# Recognition of ribosomal protein uL10 by a helical minibinder

An arginine sits on a loop of the target, just ahead of a long helix rich in leucine, valine and isoleucine. The target is large ribosomal subunit protein uL10 from Thermotoga petrophila, and a 94-residue minibinder is modelled against both loop and helix.

Target sequence: MLTRQQKELIVEEMSEIFKKTSLILFADFLGFTVADLTELRSKLREKYGDGARFRVVKNTLLNLALKNAEYEGYEEFLKGPTAVLYVTEGDPVEAVKIVYNFYKDKKADLSRLKGGFLEGKKFTAEEVENIAKLPSKEELYAMLVGRVKAPITGLVFVLSGILRNLVYVLNAIKEKKSE

Starting binder: QSEEEALEKLLEMLDEVFGNYFDEIMEGLSKEEQDAFVAAQKRRVNRALKILEKIEKEGPLTEIEQRIYNKLLEMREKFDKYQAIRKAEKELEQ

All structures and outcomes here are computed predictions, and none has been confirmed by experiment. Each design makes replacements in the incumbent, the best binder so far, and is compared with it.

## Along the target's long helix

The first design is Val45→Trp + Lys54→Asp. Binder Val45 touches target Leu163, while Lys54 lies against the like-charged target Lys174. The design ranks about the same as the start, which remains the incumbent. Asp54 forms a salt bridge with Lys174, but Trp45 finds no lasting partner, so a gain and a loss may cancel.

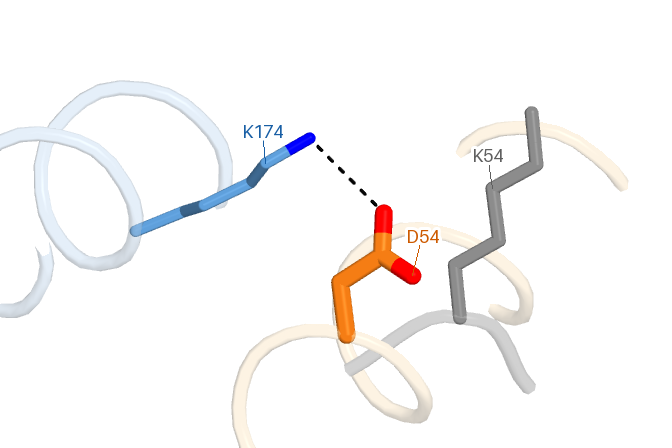
Lys54→Asp beside target Lys174, with the old side chain gray, the new one orange and the target blue. Only one of the repeated predictions is pictured each time, with dashes for its possible hydrogen bonds; a bond that most other predictions lack is treated as absent in the text.

In Met13→Gln + Asn70→Asp, the methionine rests on target Tyr141 and Ile162, and the asparagine has no stable target contact. Predicted binding is essentially unchanged, and neither replacement is kept. Asp70 stays unengaged, while Gln13 reaches both of methionine's partners, suggesting that a long polar side chain can serve here.

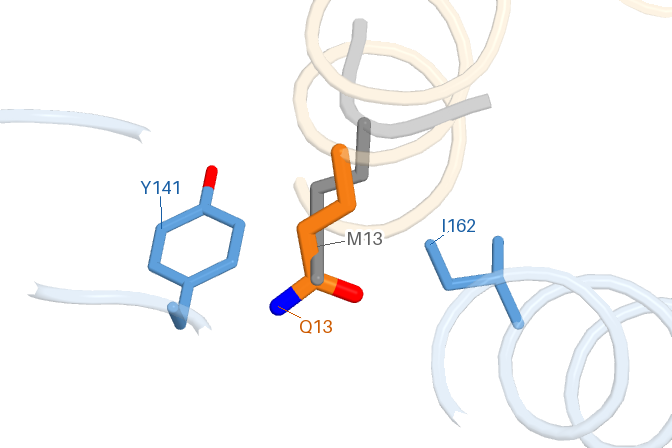
Met13→Gln with target Tyr141 and Ile162.

## The polar patch around target Glu119 and Lys121

Ala40→Arg lengthens a residue of the binder's second helix that only grazes target Gly120. It is predicted to improve binding and joins the incumbent. Arg40 lies against target Glu119 and Gly120 and hydrogen-bonds to the backbone of target Thr21 and Glu119. Reaching backbone oxygens inaccessible to alanine apparently outweighs the nearby positive charge of target Arg164.

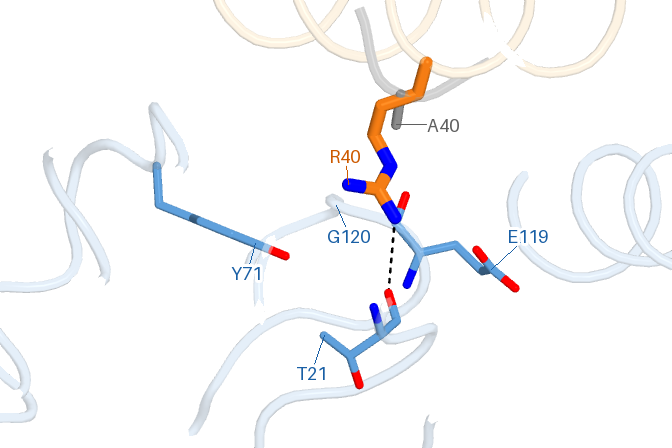
Ala40→Arg with target Thr21, Tyr71, Glu119 and Gly120.

Next comes Leu14→Ile + Arg44→Lys. The leucine contacts target Ile162 and Leu163; the arginine pairs with target Glu119 and touches Leu163, close to Arg164. The design ranks level with the incumbent, which stays. Ile14 keeps both partners. Lys44 loses the salt bridge but meets Arg164 and hydrogen-bonds to the backbone of target Ser160, perhaps in compensation.

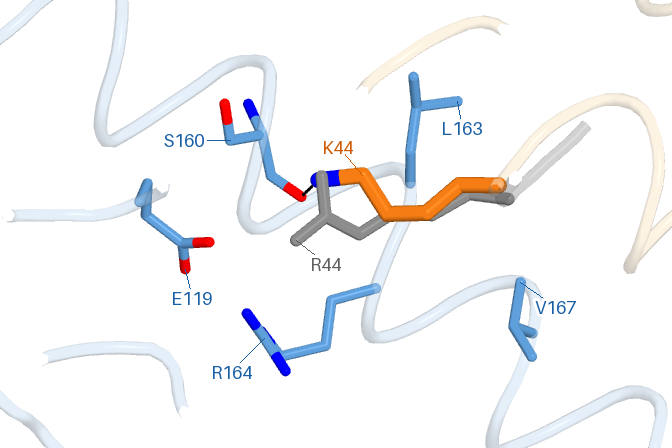
Arg44→Lys with target Glu119, Ser160, Leu163 and Arg164.

Glu33→Arg reverses the charge of a residue salt-bridged to target Lys121. The result is a far poorer predicted binder. Arg33 places a positive charge beside the lysine, probably turning attraction into repulsion.

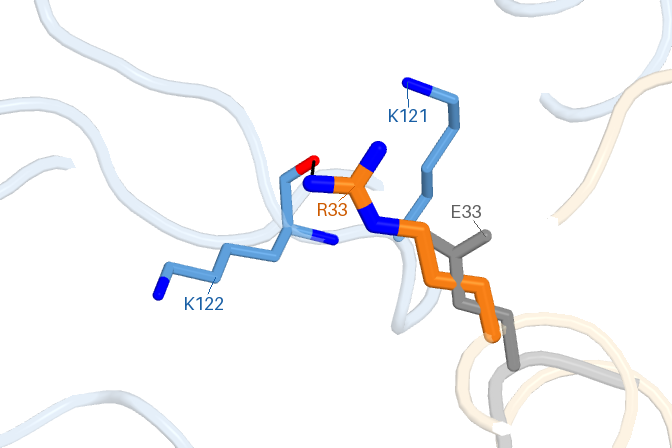
Glu33→Arg with target Lys121 and Lys122.

Leu29→Glu + Met75→Leu alters a loop residue resting on target Lys121 and a third-helix residue touching target Leu163. The design ranks far worse. Glu29 gains a salt bridge to Lys121, but binder Glu33 no longer nestles against that lysine, and Leu75 scarcely reaches Leu163. Crowded negative charges or lost nonpolar contact could be responsible; the two replacements cannot be separated.

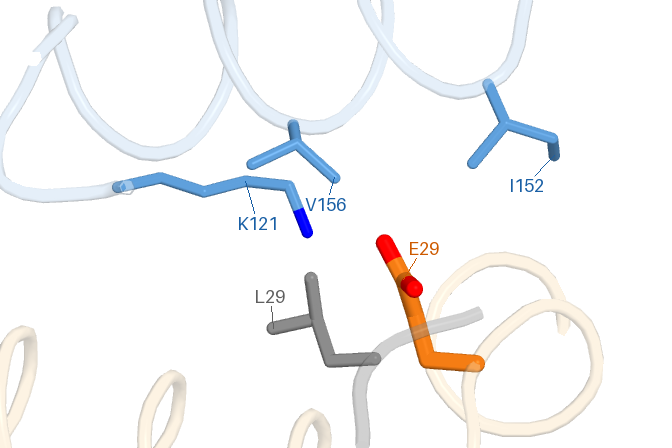
Leu29→Glu with target Lys121, Ile152 and Val156.

## The nonpolar face and its borders

Met13→Gly removes the side chain that lies on target Tyr141 and Ile162. This is predicted to impair binding. Glycine hardly meets either residue and may also loosen the binder's first helix. Since glutamine is tolerated, reach seems more important than methionine's particular chemistry.

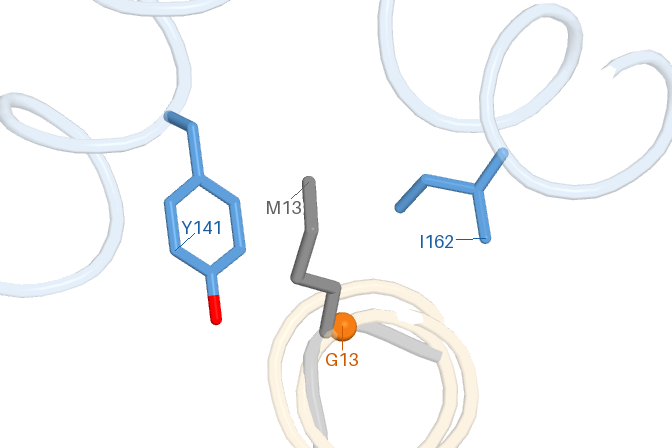
Met13→Gly with target Tyr141 and Ile162.

Tyr21→Met replaces a residue that contacts target Leu144 and Leu155 and hydrogen-bonds to the Leu144 backbone. The design is a much poorer predicted binder. Met21 touches target Leu144 and Arg147 but loses Leu155 and the hydrogen bond. Tyrosine likely suits this spot because its ring covers nonpolar surface while its hydroxyl engages the backbone.

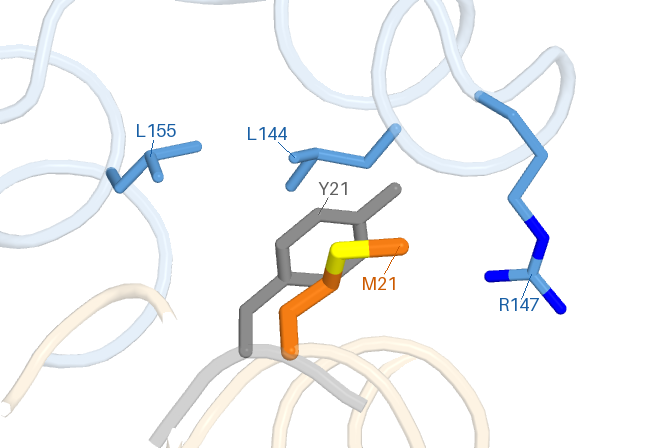
Tyr21→Met with target Leu144, Arg147 and Leu155.

Arg44→Lys now appears alone, again changing the partner of target Glu119 and Leu163. The ranking hardly moves, and arginine stays. Lys44 lies against target Leu163 and Arg164 without the salt bridge, which therefore seems dispensable, at least with a long, positive side chain in place.

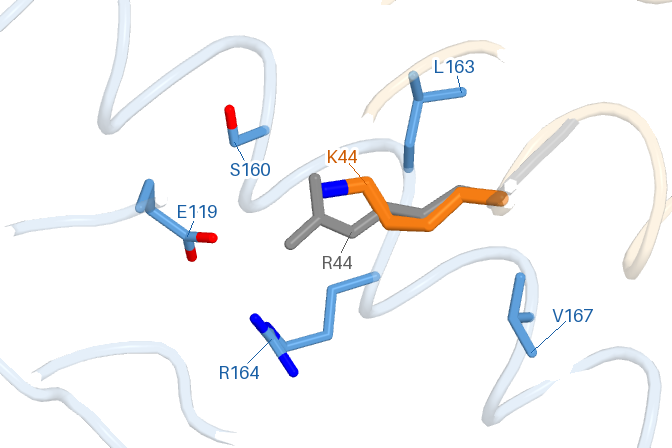
Arg44→Lys with target Glu119, Leu163, Arg164 and Val167.

Ile25→Trp enlarges a first-helix residue seated on target Leu155 and Leu159. It is predicted to impair binding severely. Trp25 keeps Leu155 but exchanges Leu159 for target Leu144 and Val158, while binder Val17, Phe18 and Glu24 lose contacts. The bulky ring probably disturbs the fit of its neighbours.

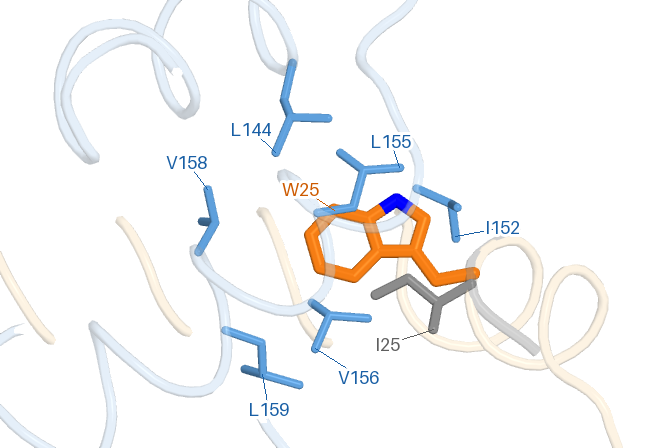
Ile25→Trp with target Leu144, Leu155, Val158 and Leu159.

In Glu16→Ile + Arg44→Glu, the original glutamate touches target Tyr141 and Val145, and the arginine pairs with target Glu119 beside Leu163. The design ranks far below the incumbent. Ile16 merely brushes target Leu144. Glu44 keeps Leu163 but loses the salt bridge and may repel Glu119. Either replacement could account for the decline.

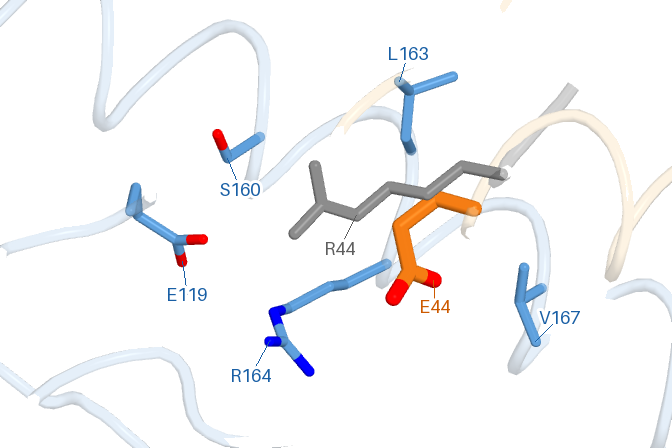
Arg44→Glu with target Glu119, Leu163 and Arg164.

Met13→Asp + Gln41→Phe changes the methionine on target Tyr141 and Ile162, together with a glutamine that hydrogen-bonds to target Ser160 and touches Leu163. This is a far poorer predicted binder. Asp13 retains only Ile162, and Phe41 meets target Leu159, Ser160 and Leu163 without the hydrogen bond. A short, charged residue at 13 and lost polarity at 41 are both plausible causes.

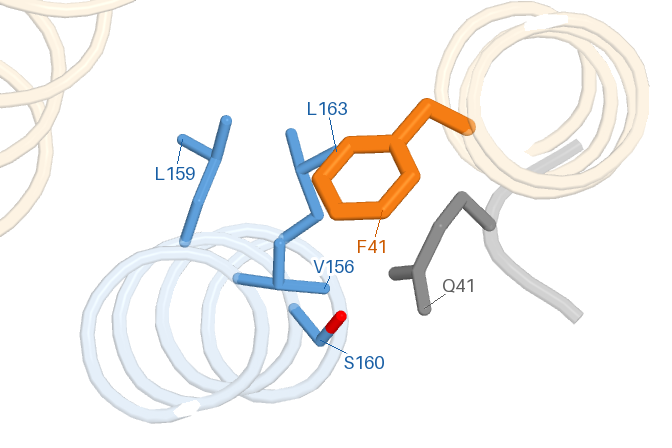
Gln41→Phe with target Val156, Leu159, Ser160 and Leu163.

Gln41→His changes only that partner of target Ser160 and Leu163. It ranks worse. Histidine preserves both the hydrogen bond and the Leu163 contact, so its own interactions do not explain the result. Binder Ile25 and Val45 lose their respective contacts with target Leu159 and Leu163, hinting that the ring shifts the surrounding fit.

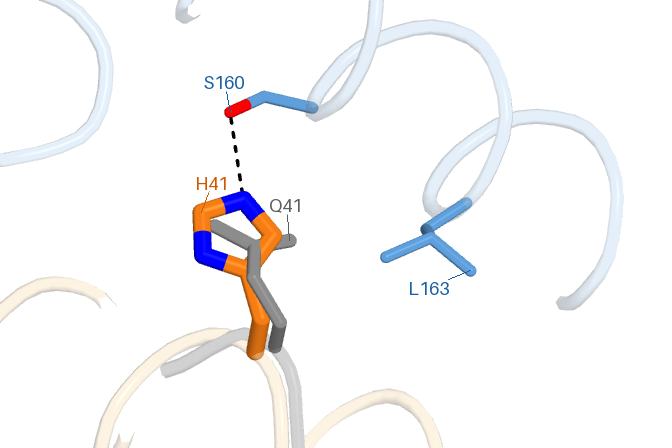
Gln41→His with target Ser160 and Leu163.

## The rim of the interface

Arg47→Glu + Glu58→Asp alters residues touching target Val167 and Lys177, respectively. Predicted binding stays about the same, and the incumbent stands. Glu47 still meets Val167, whereas Asp58 almost loses Lys177. Neither the charge at 47 nor the reach at 58 appears critical.

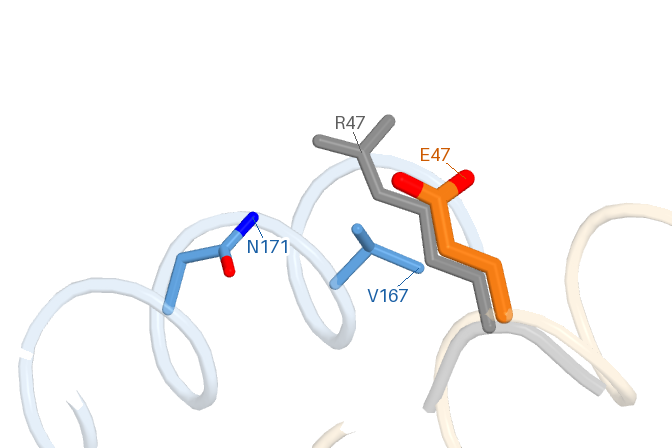
Arg47→Glu with target Val167 and Asn171.

Glu32→Asn neutralizes a second-helix residue with no persistent target contact. The design is a better predicted binder and becomes the incumbent. Asn32 settles against target Glu72, binder Phe37 gains contact with target Glu119, and binder Gln41 switches its hydrogen bond from Ser160 to Glu119. Removing a negative charge probably eases the approach to the target's acidic loop.

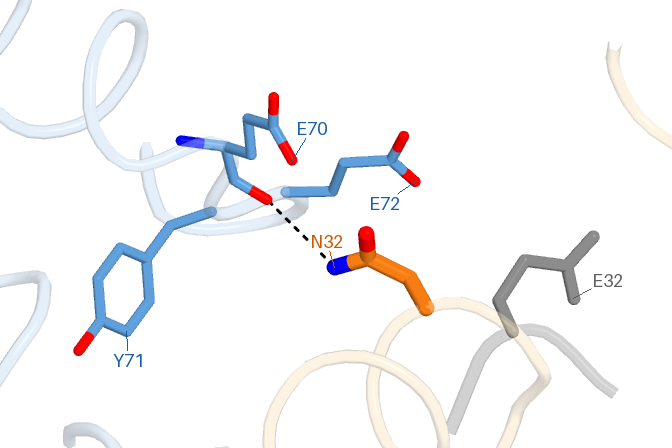
Glu32→Asn with target Glu70, Tyr71 and Glu72.

Glu16→Asp shortens a side chain that touches target Tyr141 and Val145 and forms a salt bridge with the target's loop arginine, Arg147. It is predicted to impair binding. Asp16 keeps the bridge but loses both other contacts, suggesting that glutamate's extra carbon matters even when charge is conserved.

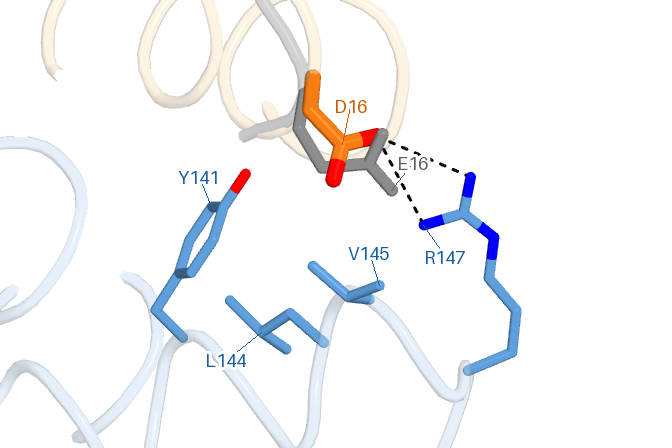
Glu16→Asp with target Tyr141, Leu144, Val145 and Arg147.

In Gly28→Arg + Leu29→Met, the glycine only skims target Ile152, and the leucine rests on target Lys121. The design ranks better, and both replacements are kept. Arg28 lies along Ile152 and hydrogen-bonds to the backbone of target Ala150, while Met29 maintains the Lys121 contact. Binder Ile25 also gains Ile152, and binder Glu33 pairs with Lys121. Arginine's reach is a plausible explanation, but neither replacement is tested alone.

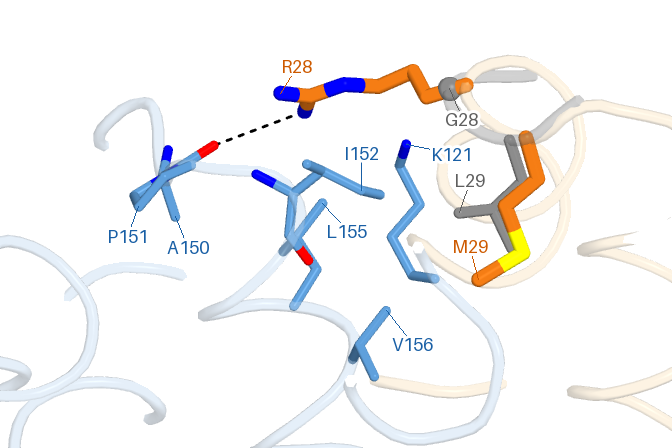
Gly28→Arg + Leu29→Met with target Lys121, Ala150, Pro151 and Ile152.

## The whole interface

The best design carries Gly28→Arg + Leu29→Met + Glu32→Asn + Ala40→Arg. It ranks far better than the start, and its interface is predicted with confidence.

Final binder: QSEEEALEKLLEMLDEVFGNYFDEIMERMSKNEQDAFVARQKRRVNRALKILEKIEKEGPLTEIEQRIYNKLLEMREKFDKYQAIRKAEKELEQ

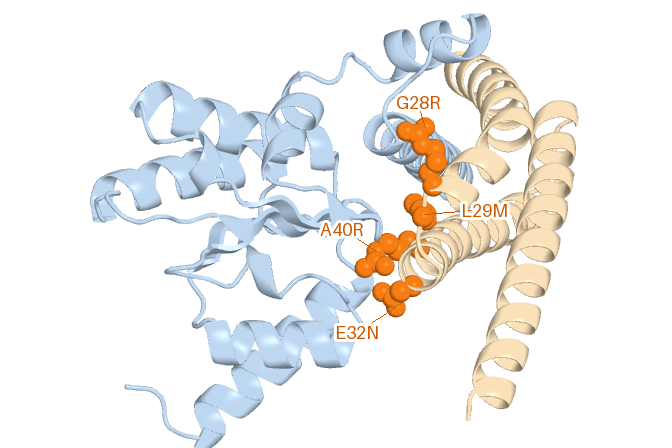
The final complex, with the target pale blue, the binder pale orange and side chains that differ from the start as orange spheres.

The predictions favor a closely fitted nonpolar face along the target's long helix. Binder Leu7, Leu10, Leu14, Val17, Ile25, Ile51 and Ile55 supply much of it, although most are never varied. Toward the target's Arg147 loop, the binder does best with a long side chain at 13, glutamate at 16 and tyrosine at 21. At the polar patch, the preferences are an acid at 33, glutamine at 41, neutral asparagine at 32 and an arginine at 40 that reaches the target backbone. Arg28 and Met29 are favored as a pair, and position 44 accepts arginine or lysine.

The changes to avoid, by these predictions, are a positive charge at 33, shortened side chains at 13 or 16, loss of the tyrosine at 21, tryptophan at 25 and rings at 41.